# Side-chain replacements in a nanobody against a polymerase beta nucleotidyltransferase domain

The target was a bacterial polymerase beta nucleotidyltransferase domain-containing protein.

Target sequence: MIDLSFDHLEIVKDILRRCAPHCEVRAFGSRVAGKAKPYSDLDLVLVSTEKLSFKQVSLLRTAFEESKLPFRVDVLDWQTLSPTFRQIVLQKYEVLQGKDKFAETVEVR

Starting nanobody (the binder), numbered sequentially like the target rather than by an antibody scheme: QVQLQESGGGLVQPGGSLRLSCAASGSISRIKALGWYRQPPGKQREWVATIYGEVLELYADSVKGRFAISRDNAKNTVYLQMNDLKPEDTAVYYCNANDGTRESWGQGTQVTVSS

This is the structural model for those sequences.
């Protein structure tokens, strides 16, 4: 579903588990719609009942910047998105990390 | 923040076509979400189409297969090709640029579909 190599997906999942273990995380944009290029951004939105702290968002962004991924990862907070941008995300997204599912699983199968 | 100006609206018969243009005051190459909205007479503004990044096109169900959105970064312009127009497509059409939290709107262009 998500246009990422196995190795890149594992890097992404590891960072999400370490830095935002209790957030639902949705991927959207070109890597979900099937038109991504190798250099296309990975667009992520973190979904929580409350606005994420600056520290949490900064931790995620820094982890992605320091990773071996050969593309940018754009990290957004659902609570800060404009209503029109939320509708864009809702058109087509994939759940990379579920709130409850992340607590249960660490393995790719 | 860019300034946006729509053009290309007008009066057209049912089944006809129009192409709307949205000219930006500056570069649109880094703007991830560019879109079209419309406000029918007496109704609230509703979403029509979005181009996200360079290639991802999203459409409202009511216009799928009839409308096509595109962007030309060299001309700083977003287009909406509207085919097989119906009276229900009558509205003021607005261009929108959105980076997630901040957005810009154009002034609107009138499209009227009538016999």
């Amino acid at each position: 579903m998500i246009d990422l190599s196995f190795d890149h997906l594992e890097i992404v999942k590891d960072i999400l588990r370490r830095c935002a273990p209790h957030c639902e995380v949705r991927a959207f944009g070109s890597r979900v719609a099937g038109k991504a290029k190798p250099y296309s951004d990975l667009d992520l939105v973190l979904v929580s009942t409350e606005k994420l702290s600056f520290k949490q968002v900064s931790l995620l962004r820094t982890a992605f910047e320091e990773s071996k991924l050969p593309f940018r990862v754009d990290v957004l907070d659902w609570q800060t998105l404009s209503p029109t941008f939320r509708q864009i995300v809702l058109q087509k997204y994939e759940v990379l990390q579920g709130k409850d599912k992340f607590a249960e699983t660490v393995e790719v199968r | 923040q860019v300034q946006l100006q729509e053009s290309g609206g007008g009066l057209v018969q049912p089944g006809g076509s129009l192409r709307l243009s949205c000219a930006a005051s500056g570069s649109i190459s880094r703007i991830k979400a560019l879109g079209w909205y419309r406000q029918p007479p007496g109704k609230q503004r509703e979403w029509v189409a979005t181009i996200y990044g360079e290639v991802l096109e999203l459409y409202a169900d009511s216009v799928k297969g009839r409308f096509a959105i595109s962007r030309d970064n060299a001309k700083n312009t977003v287009y909406l090709q509207m085919n097989d127009l119906k009276p229900e497509d009558t509205a003021v059409y607005y261009c929108n640029a959105n980076d997630g939290t901040r957005e810009s709107w154009g002034q609107g262009t009138q499209v009227t579909v009538s016999s």

All structures and outcomes below come from a structural model and, however plausible, are predictions that no measurement has confirmed.

## p.Leu58Tyr

Leu58, in the binder's CDR2, rested against Gln91 on a target helix. With tyrosine there, the model judged the nanobody more likely to bind, and this variant became the best design so far. Tyr58 had the same partner, but its flat ring may have offered the glutamine a broader surface.

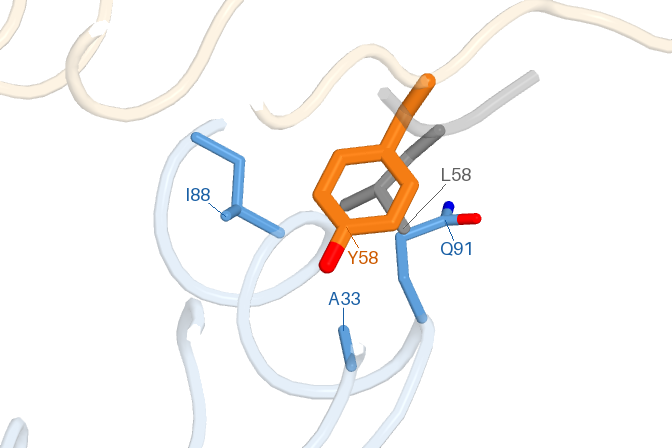
Binder p.Leu58Tyr near target Ala33, Ile88 and Gln91, with the old side chain gray, the new one orange and target residues blue. The close-ups each come from a single predicted structure, whose polar contacts are dashed; only those that persist from model to model count as bonds in the text.

## p.Leu56Asn

Binder Leu56, also in CDR2, covered target Gly29, Ser30 and Ala33. Asparagine made binding much less likely, by the model. Asn56 reached only Ser30, suggesting that a polar amide was a poor cover for these small residues.

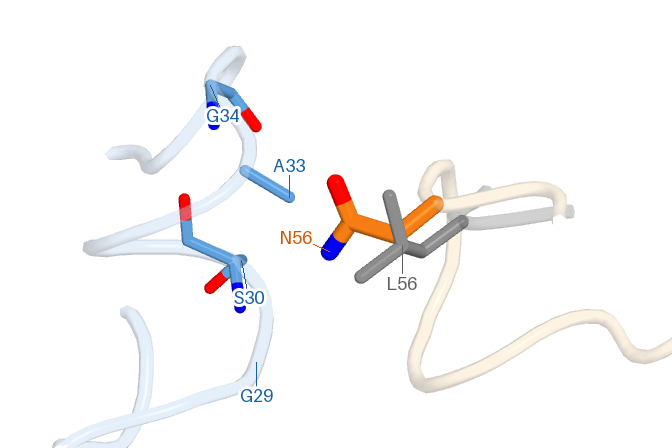
Binder p.Leu56Asn with target Gly29, Ser30, Ala33 and Gly34.

## p.Tyr52Trp/p.Gly100His/p.Thr101Ser

The binder's CDR2 residue Tyr52 lay among target Phe28, Gly29, Phe85 and Ile88, and both touched and hydrogen-bonded to Asp43. In CDR3, Gly100 made a backbone-to-backbone hydrogen bond with target Ser82, and Thr101 touched target Thr80.

This variant was far less likely to bind, and the model could not place it reliably. Larger rings at 52 and 100 may have crowded the interface, though no single replacement could be blamed.

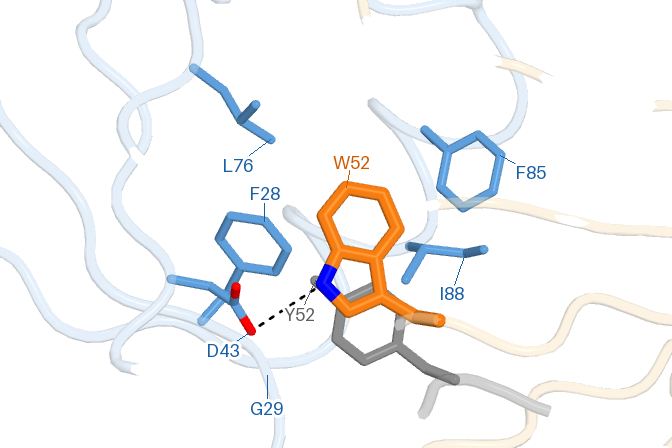
Binder p.Tyr52Trp with target Phe28, Gly29, Asp43, Leu76, Phe85 and Ile88.

## p.Leu56Met

Methionine, nonpolar but unbranched, replaced binder Leu56 over target Gly29, Ser30 and Ala33. The predicted likelihood of binding fell sharply. Met56 kept these contacts and added target Lys35, while binder Tyr52 lost target Ile88. That hardly explained so large a drop, although a longer, more flexible chain may have seated CDR2 less well.

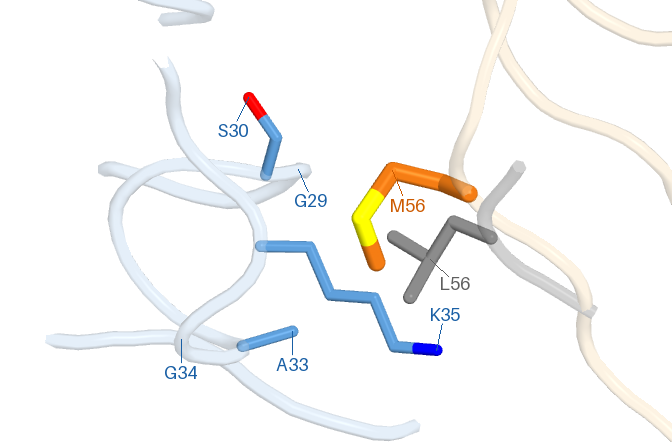
Binder p.Leu56Met with target Gly29, Ser30, Ala33, Gly34 and Lys35.

## p.Tyr52Arg

Arginine replaced binder Tyr52, whose ring met target Phe28, Phe85 and Ile88 and which hydrogen-bonded to Asp43. The model rated this variant much less likely to bind and found no dependable arrangement for the complex. A positive charge could suit the aspartate, but it was probably no substitute for a ring among hydrophobic neighbors.

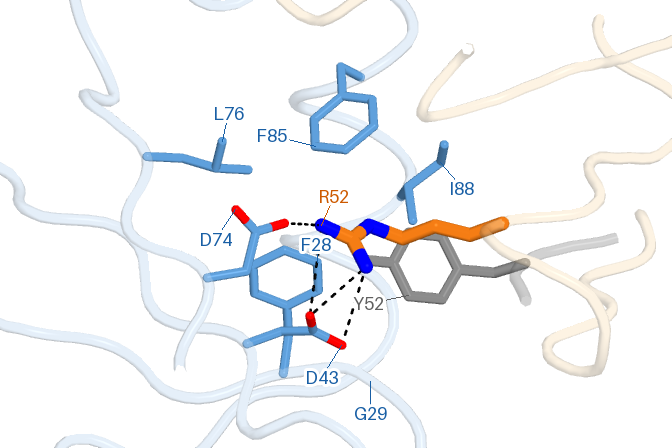
Binder p.Tyr52Arg with target Phe28, Gly29, Asp43, Asp74, Phe85 and Ile88.

## p.Asn98Gln

Asn98, in the binder's CDR3, hydrogen-bonded to target Ser82 and Thr84 and leaned on Phe85. Lengthening it to glutamine left the nanobody far less likely to bind in the model.

Gln98 kept only the Ser82 bond. Binder Gly100 also lost its backbone bond to target Ser82, and binder Glu103 its bond to target Thr84. The extra methylene seemed to push the loop out of register.

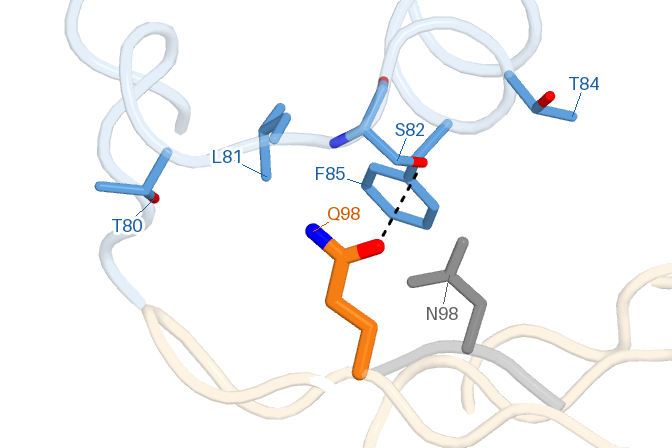
Binder p.Asn98Gln with target Ser82, Thr84 and Phe85.

## p.Thr101Leu

Binder Thr101 sat against target Thr80. With leucine in its place, binding was predicted to be less likely. Leu101 only grazed Thr80, binder Gly100 lost its backbone bond to target Ser82, and binder Arg30 came near the like-charged target Arg72. The bulkier side chain may have displaced CDR3.

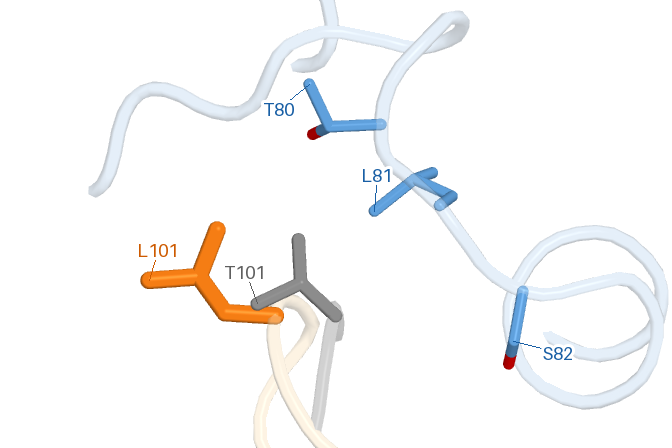
Binder p.Thr101Leu with target Thr80, Leu81 and Ser82.

## p.Tyr52Arg/p.Leu56Phe/p.Tyr58Thr

These CDR2 replacements removed binder Tyr52 from its site by target Phe28, Asp43 and Phe85, Leu56 from the Gly29 to Ala33 stretch, and Tyr58 from Gln91. By the model, the combination was much less likely to bind.

Arg52 formed a salt bridge with target Asp43 but otherwise kept only Phe28. Phe56 retained leucine's contacts and added target Lys35, Thr58 scarcely reached Gln91, and binder Lys32 gained target Phe85. The salt bridge evidently did not offset the losses, and arginine at 52 had already been costly alone.

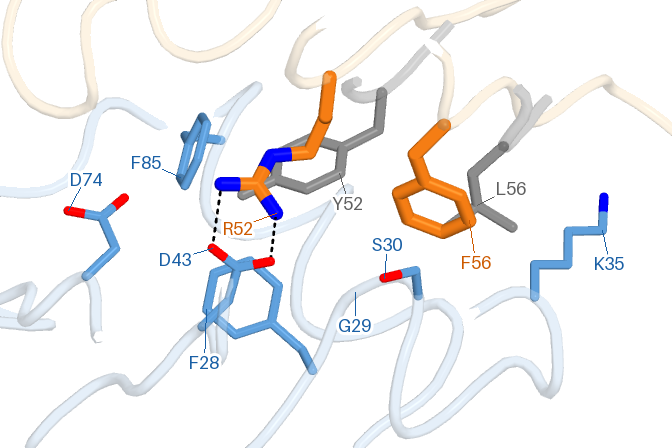
Binder p.Tyr52Arg/p.Leu56Phe with target Phe28, Gly29, Ser30, Lys35, Asp43 and Phe85.

## p.Lys32Asn

Lys32, in the binder's CDR1, formed salt bridges with target Asp41, Asp43 and Asp74, while also lying near target Arg72. Asparagine made the variant far less likely to bind, and the model gave no trustworthy placement. The short, neutral side chain presumably left the aspartate cluster without a countercharge, which outweighed any relief from repulsion by Arg72.

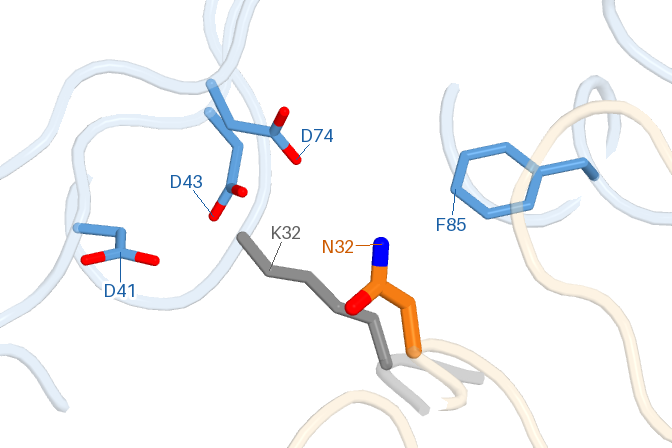
Binder p.Lys32Asn with target Asp41, Asp43, Asp74 and Phe85.

## p.Tyr58Arg/p.Asn98Tyr/p.Gly100Phe

Binder Tyr58 had contacted target Gln91, Asn98 had bonded to Ser82 and Thr84, and Gly100 to the Ser82 backbone. Replacing them together made binding much less likely in the model, with the nanobody's position left uncertain. Aromatic rings may not have fitted where CDR3 ran close to the target, but their effects could not be separated from that of Arg58.

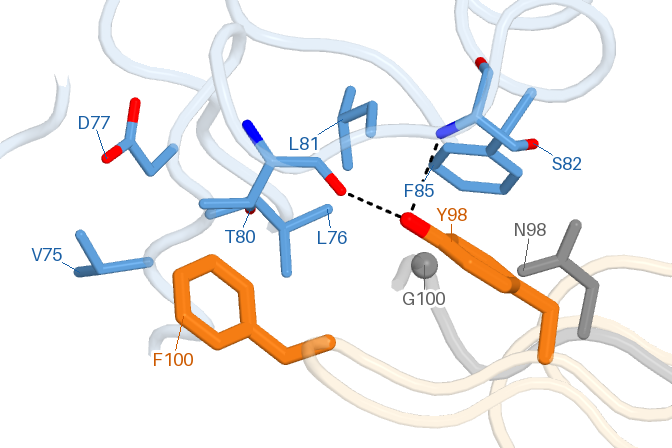
Binder p.Asn98Tyr/p.Gly100Phe with target Leu76, Thr80, Leu81, Ser82 and Phe85.

## p.Leu56Ile

Binder Leu56, on target Gly29, Ser30 and Ala33, was exchanged for its isomer. The variant was about as likely to bind, by the model, and the best design so far kept leucine. Ile56 preserved the same contacts. Set beside asparagine and methionine, this suggested a preference for a compact, branched hydrocarbon.

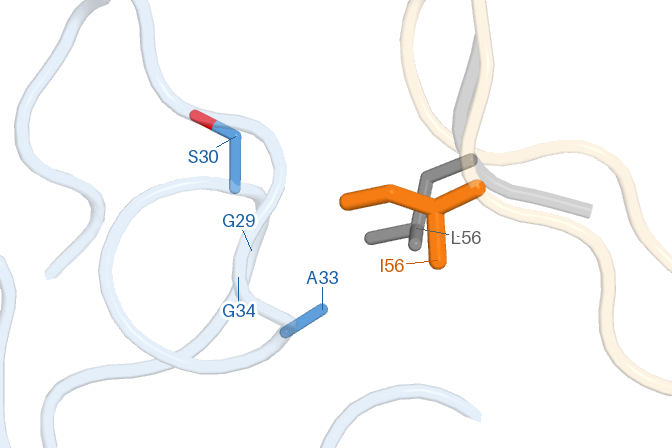
Binder p.Leu56Ile with target Gly29, Ser30, Ala33 and Gly34.

## p.Tyr52Val/p.Tyr58Asp/p.Glu103Asn

Binder Tyr52 linked the target's hydrophobic patch to Asp43, Tyr58 met Gln91, and Glu103 in CDR3 touched Ser82 and hydrogen-bonded to Thr84. The model found this variant far less likely to bind.

Val52 kept target Phe28, Phe85 and Ile88 but lost Gly29 and Asp43. Asp58 touched Ile88 and bonded to Gln91, while Asn103 had no lasting partner. The nanobody shifted, bringing its Arg30 against target Arg72 and breaking the bond from its Asn98 to target Ser82, among other changes. The cost was probably spread across the interface.

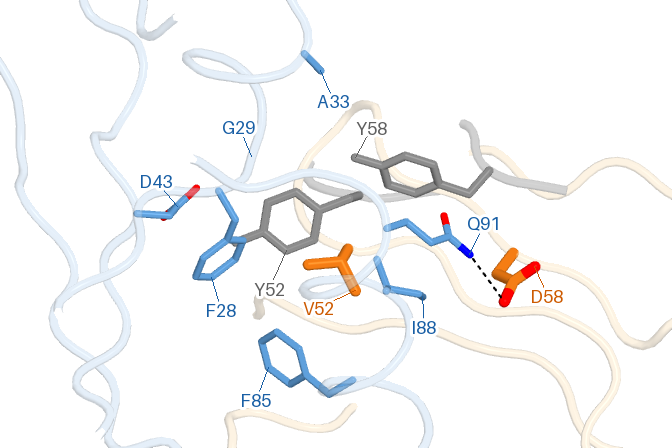
Binder p.Tyr52Val/p.Tyr58Asp with target Phe28, Asp43, Phe85, Ile88 and Gln91.

## p.Gly53Arg

Gly53, in the binder's CDR2, had no persistent contact with the target. Arginine raised the predicted likelihood of binding, and the variant became the best design so far.

Arg53 formed salt bridges with target Asp41, Asp43 and Asp74. Binder Lys32 gave up Asp41 and Asp43, kept Asp74 and settled against target Phe85. The acidic cluster apparently had room for another positive charge, and the broad guanidinium group was well suited to spanning neighboring carboxylates.

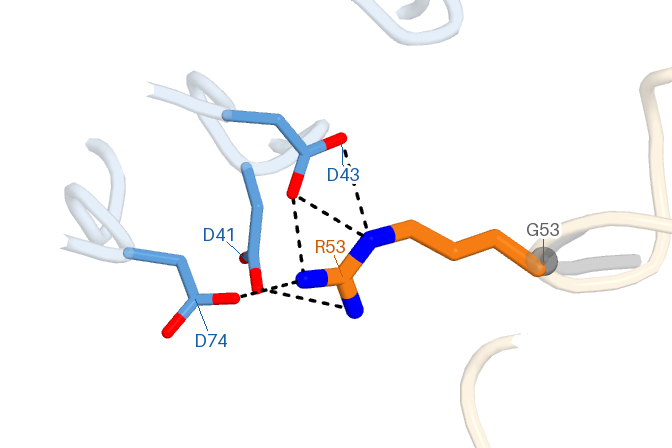
Binder p.Gly53Arg with target Asp41, Asp43 and Asp74.

## p.Tyr52Arg beside Arg53

Binder Tyr52, still among target Phe28, Phe85 and Ile88 and bonded to Asp43, was replaced in the design that now carried Arg53. Binding became much less likely by the model, which could not settle on a placement. Arginine's value thus seemed to depend on position: at 53 it used a vacancy, whereas at 52 it removed a well-fitted ring.

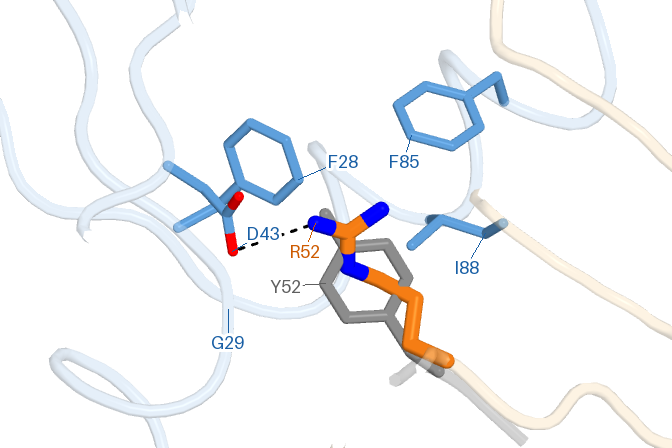
Binder p.Tyr52Arg with target Phe28, Gly29, Asp43, Phe85 and Ile88.

## p.Gly100Ala

Binder Gly100 held target Ser82 through its backbone. Adding a methyl group left the modelled likelihood of binding essentially unchanged, and the replacement was not adopted. Ala100 kept the backbone bond and reached target Leu76 and Phe85, but binder Ala33 lost Phe85. The gain and loss may have cancelled.

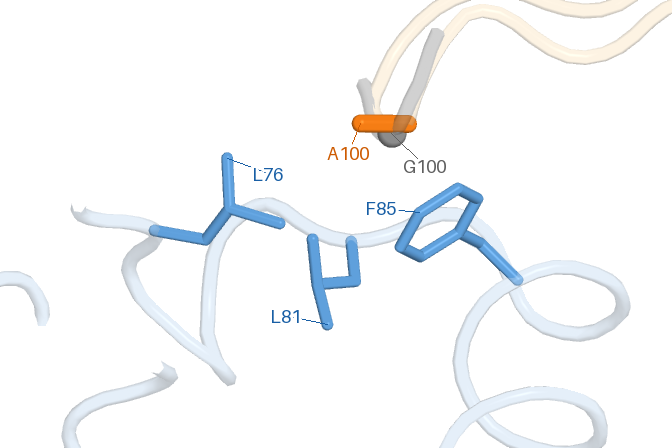
Binder p.Gly100Ala with target Leu76, Leu81 and Phe85.

## p.Leu34Met/p.Glu54Gly/p.Gly100Ala

Neither Leu34 in the binder's CDR1 nor Glu54 in CDR2 consistently touched the target, while Gly100 bonded to the target's Ser82 backbone. The model scored this combination as more likely to bind, and it was carried forward as the best design so far.

Met34 and Gly54 made no lasting contacts either. Ala100 again met target Leu76 and Phe85 at the expense of binder Ala33, and Arg53 lay less closely against target Asp41 but kept its salt bridges. These contacts did not explain the gain. Since alanine alone had been neutral, one or both of the other replacements probably contributed, perhaps by removing a negative charge near the target's aspartates or by adjusting the loops.

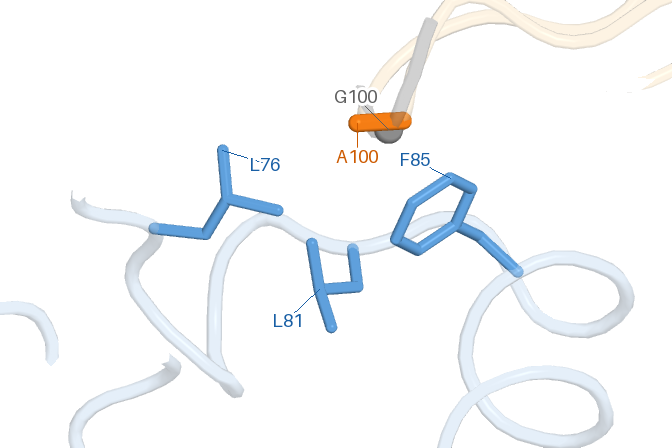
Binder p.Gly100Ala with target Leu76, Leu81 and Phe85.

## p.Arg53Tyr/p.Val55Leu/p.Tyr58Leu

In CDR2, binder Arg53 paired with the target's aspartate cluster, Val55 touched Lys35, and Tyr58 touched Gln91. The variant was predicted to be far less likely to bind.

Tyr53 and Leu58 had no stable partners, Leu55 only brushed Lys35, and binder Tyr52 sat less closely against target Asp43. Undoing the earlier gains at 53 and 58 was a plausible cause, though the share of Leu55 was unknown.

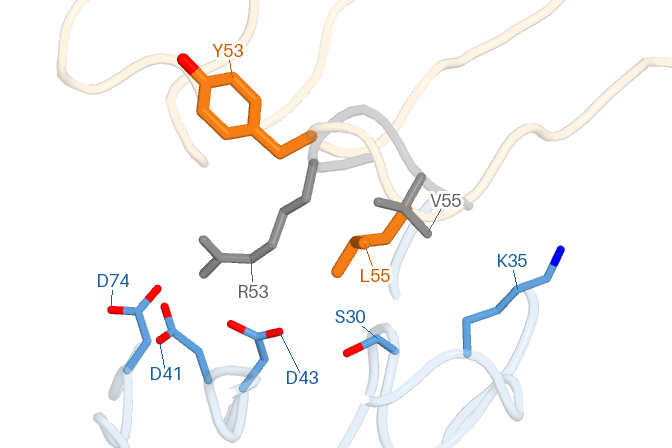
Binder p.Arg53Tyr/p.Val55Leu with target Ser30, Lys35, Asp41, Asp43 and Asp74.

## p.Arg53His/p.Val55Tyr/p.Asn98Thr

This variant replaced binder Arg53 at the target's aspartates, Val55 at Lys35, and Asn98 at Ser82, Thr84 and Phe85. It came out less likely to bind, by the model.

His53 made only glancing contact with target Asp43, as did Tyr55 with Ser30 and Lys35. Thr98 kept the Ser82 bond and touched Thr84 and Phe85. Elsewhere, binder Tyr37 gained a hydrogen bond to target Thr84 and binder Leu56 lost target Ala33. The missing salt bridges probably mattered, histidine being short and mostly uncharged, but this was not isolated.

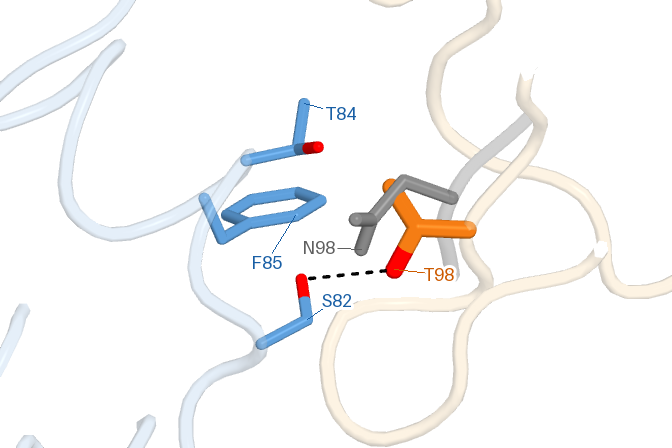
Binder p.Asn98Thr with target Ser82, Thr84 and Phe85.

## p.Leu56His

Binder Leu56 now contacted target Gly29, Ser30, Ala33 and Lys35. With histidine, the model considered binding much less likely. His56 kept Gly29 and Ser30 and hydrogen-bonded to the Ser30 backbone, but lost Ala33 and Lys35, and binder Val55 also lost Lys35. The new bond apparently could not make up for leucine's nonpolar fit.

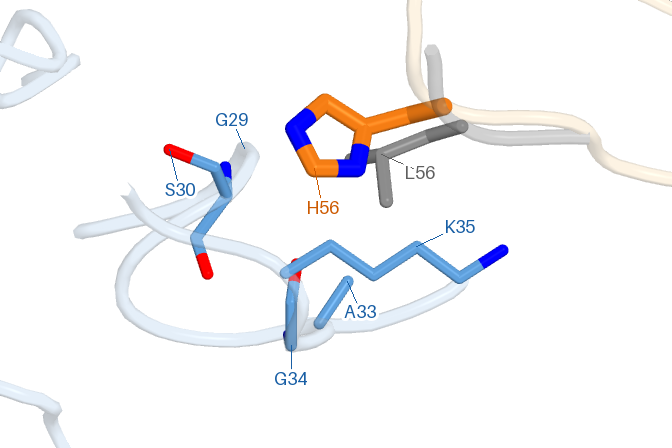
Binder p.Leu56His with target Gly29, Ser30, Ala33, Gly34 and Lys35.

## The resulting design

The best design overall carried p.Leu34Met/p.Gly53Arg/p.Glu54Gly/p.Leu58Tyr/p.Gly100Ala. By the model it was far more likely to bind than the starting nanobody, and its interface was predicted with confidence.

Final sequence: QVQLQESGGGLVQPGGSLRLSCAASGSISRIKAMGWYRQPPGKQREWVATIYRGVLEYYADSVKGRFAISRDNAKNTVYLQMNDLKPEDTAVYYCNANDATRESWGQGTQVTVSS

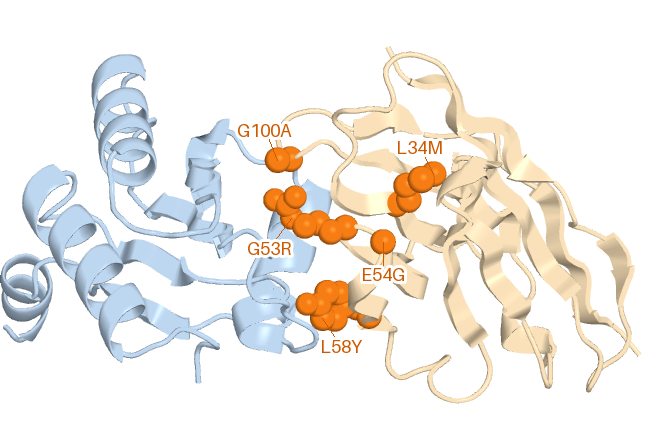
The whole final complex, with the target pale blue, the binder pale orange and side chains that differ from the start as orange spheres.

## What the predictions favored against this target

At target Asp41, Asp43 and Asp74, the predictions favored long, positive side chains: Lys32 and Arg53 on the binder. Next to these, binder Tyr52 joined the hydrophobic surface of target Phe28, Phe85 and Ile88 to a hydrogen bond with Asp43, and every variant that replaced it fared much worse.

Over target Gly29 to Lys35, binder position 56 preferred a branched aliphatic side chain, leucine or isoleucine. At target Gln91, tyrosine at 58 did better than leucine, alongside framework Trp47.

Around target Thr80 to Phe85, the model favored compact CDR3 residues that preserved the hydrogen bonds to Ser82 and Thr84: Asn98, glycine or alanine at 100, and Thr101. Binder Glu103, Tyr37 and Trp105 also met Thr84. Met34 and Gly54 were supported only as part of a combination.

The predictions argued against removing positive charge at 32 or 53, replacing Tyr52, putting polar or unbranched residues at 56, and enlarging 98 or 101. Rings at 100 appeared only in combinations that fared poorly. A new salt bridge or hydrogen bond did not rescue variants that gave up an existing close fit.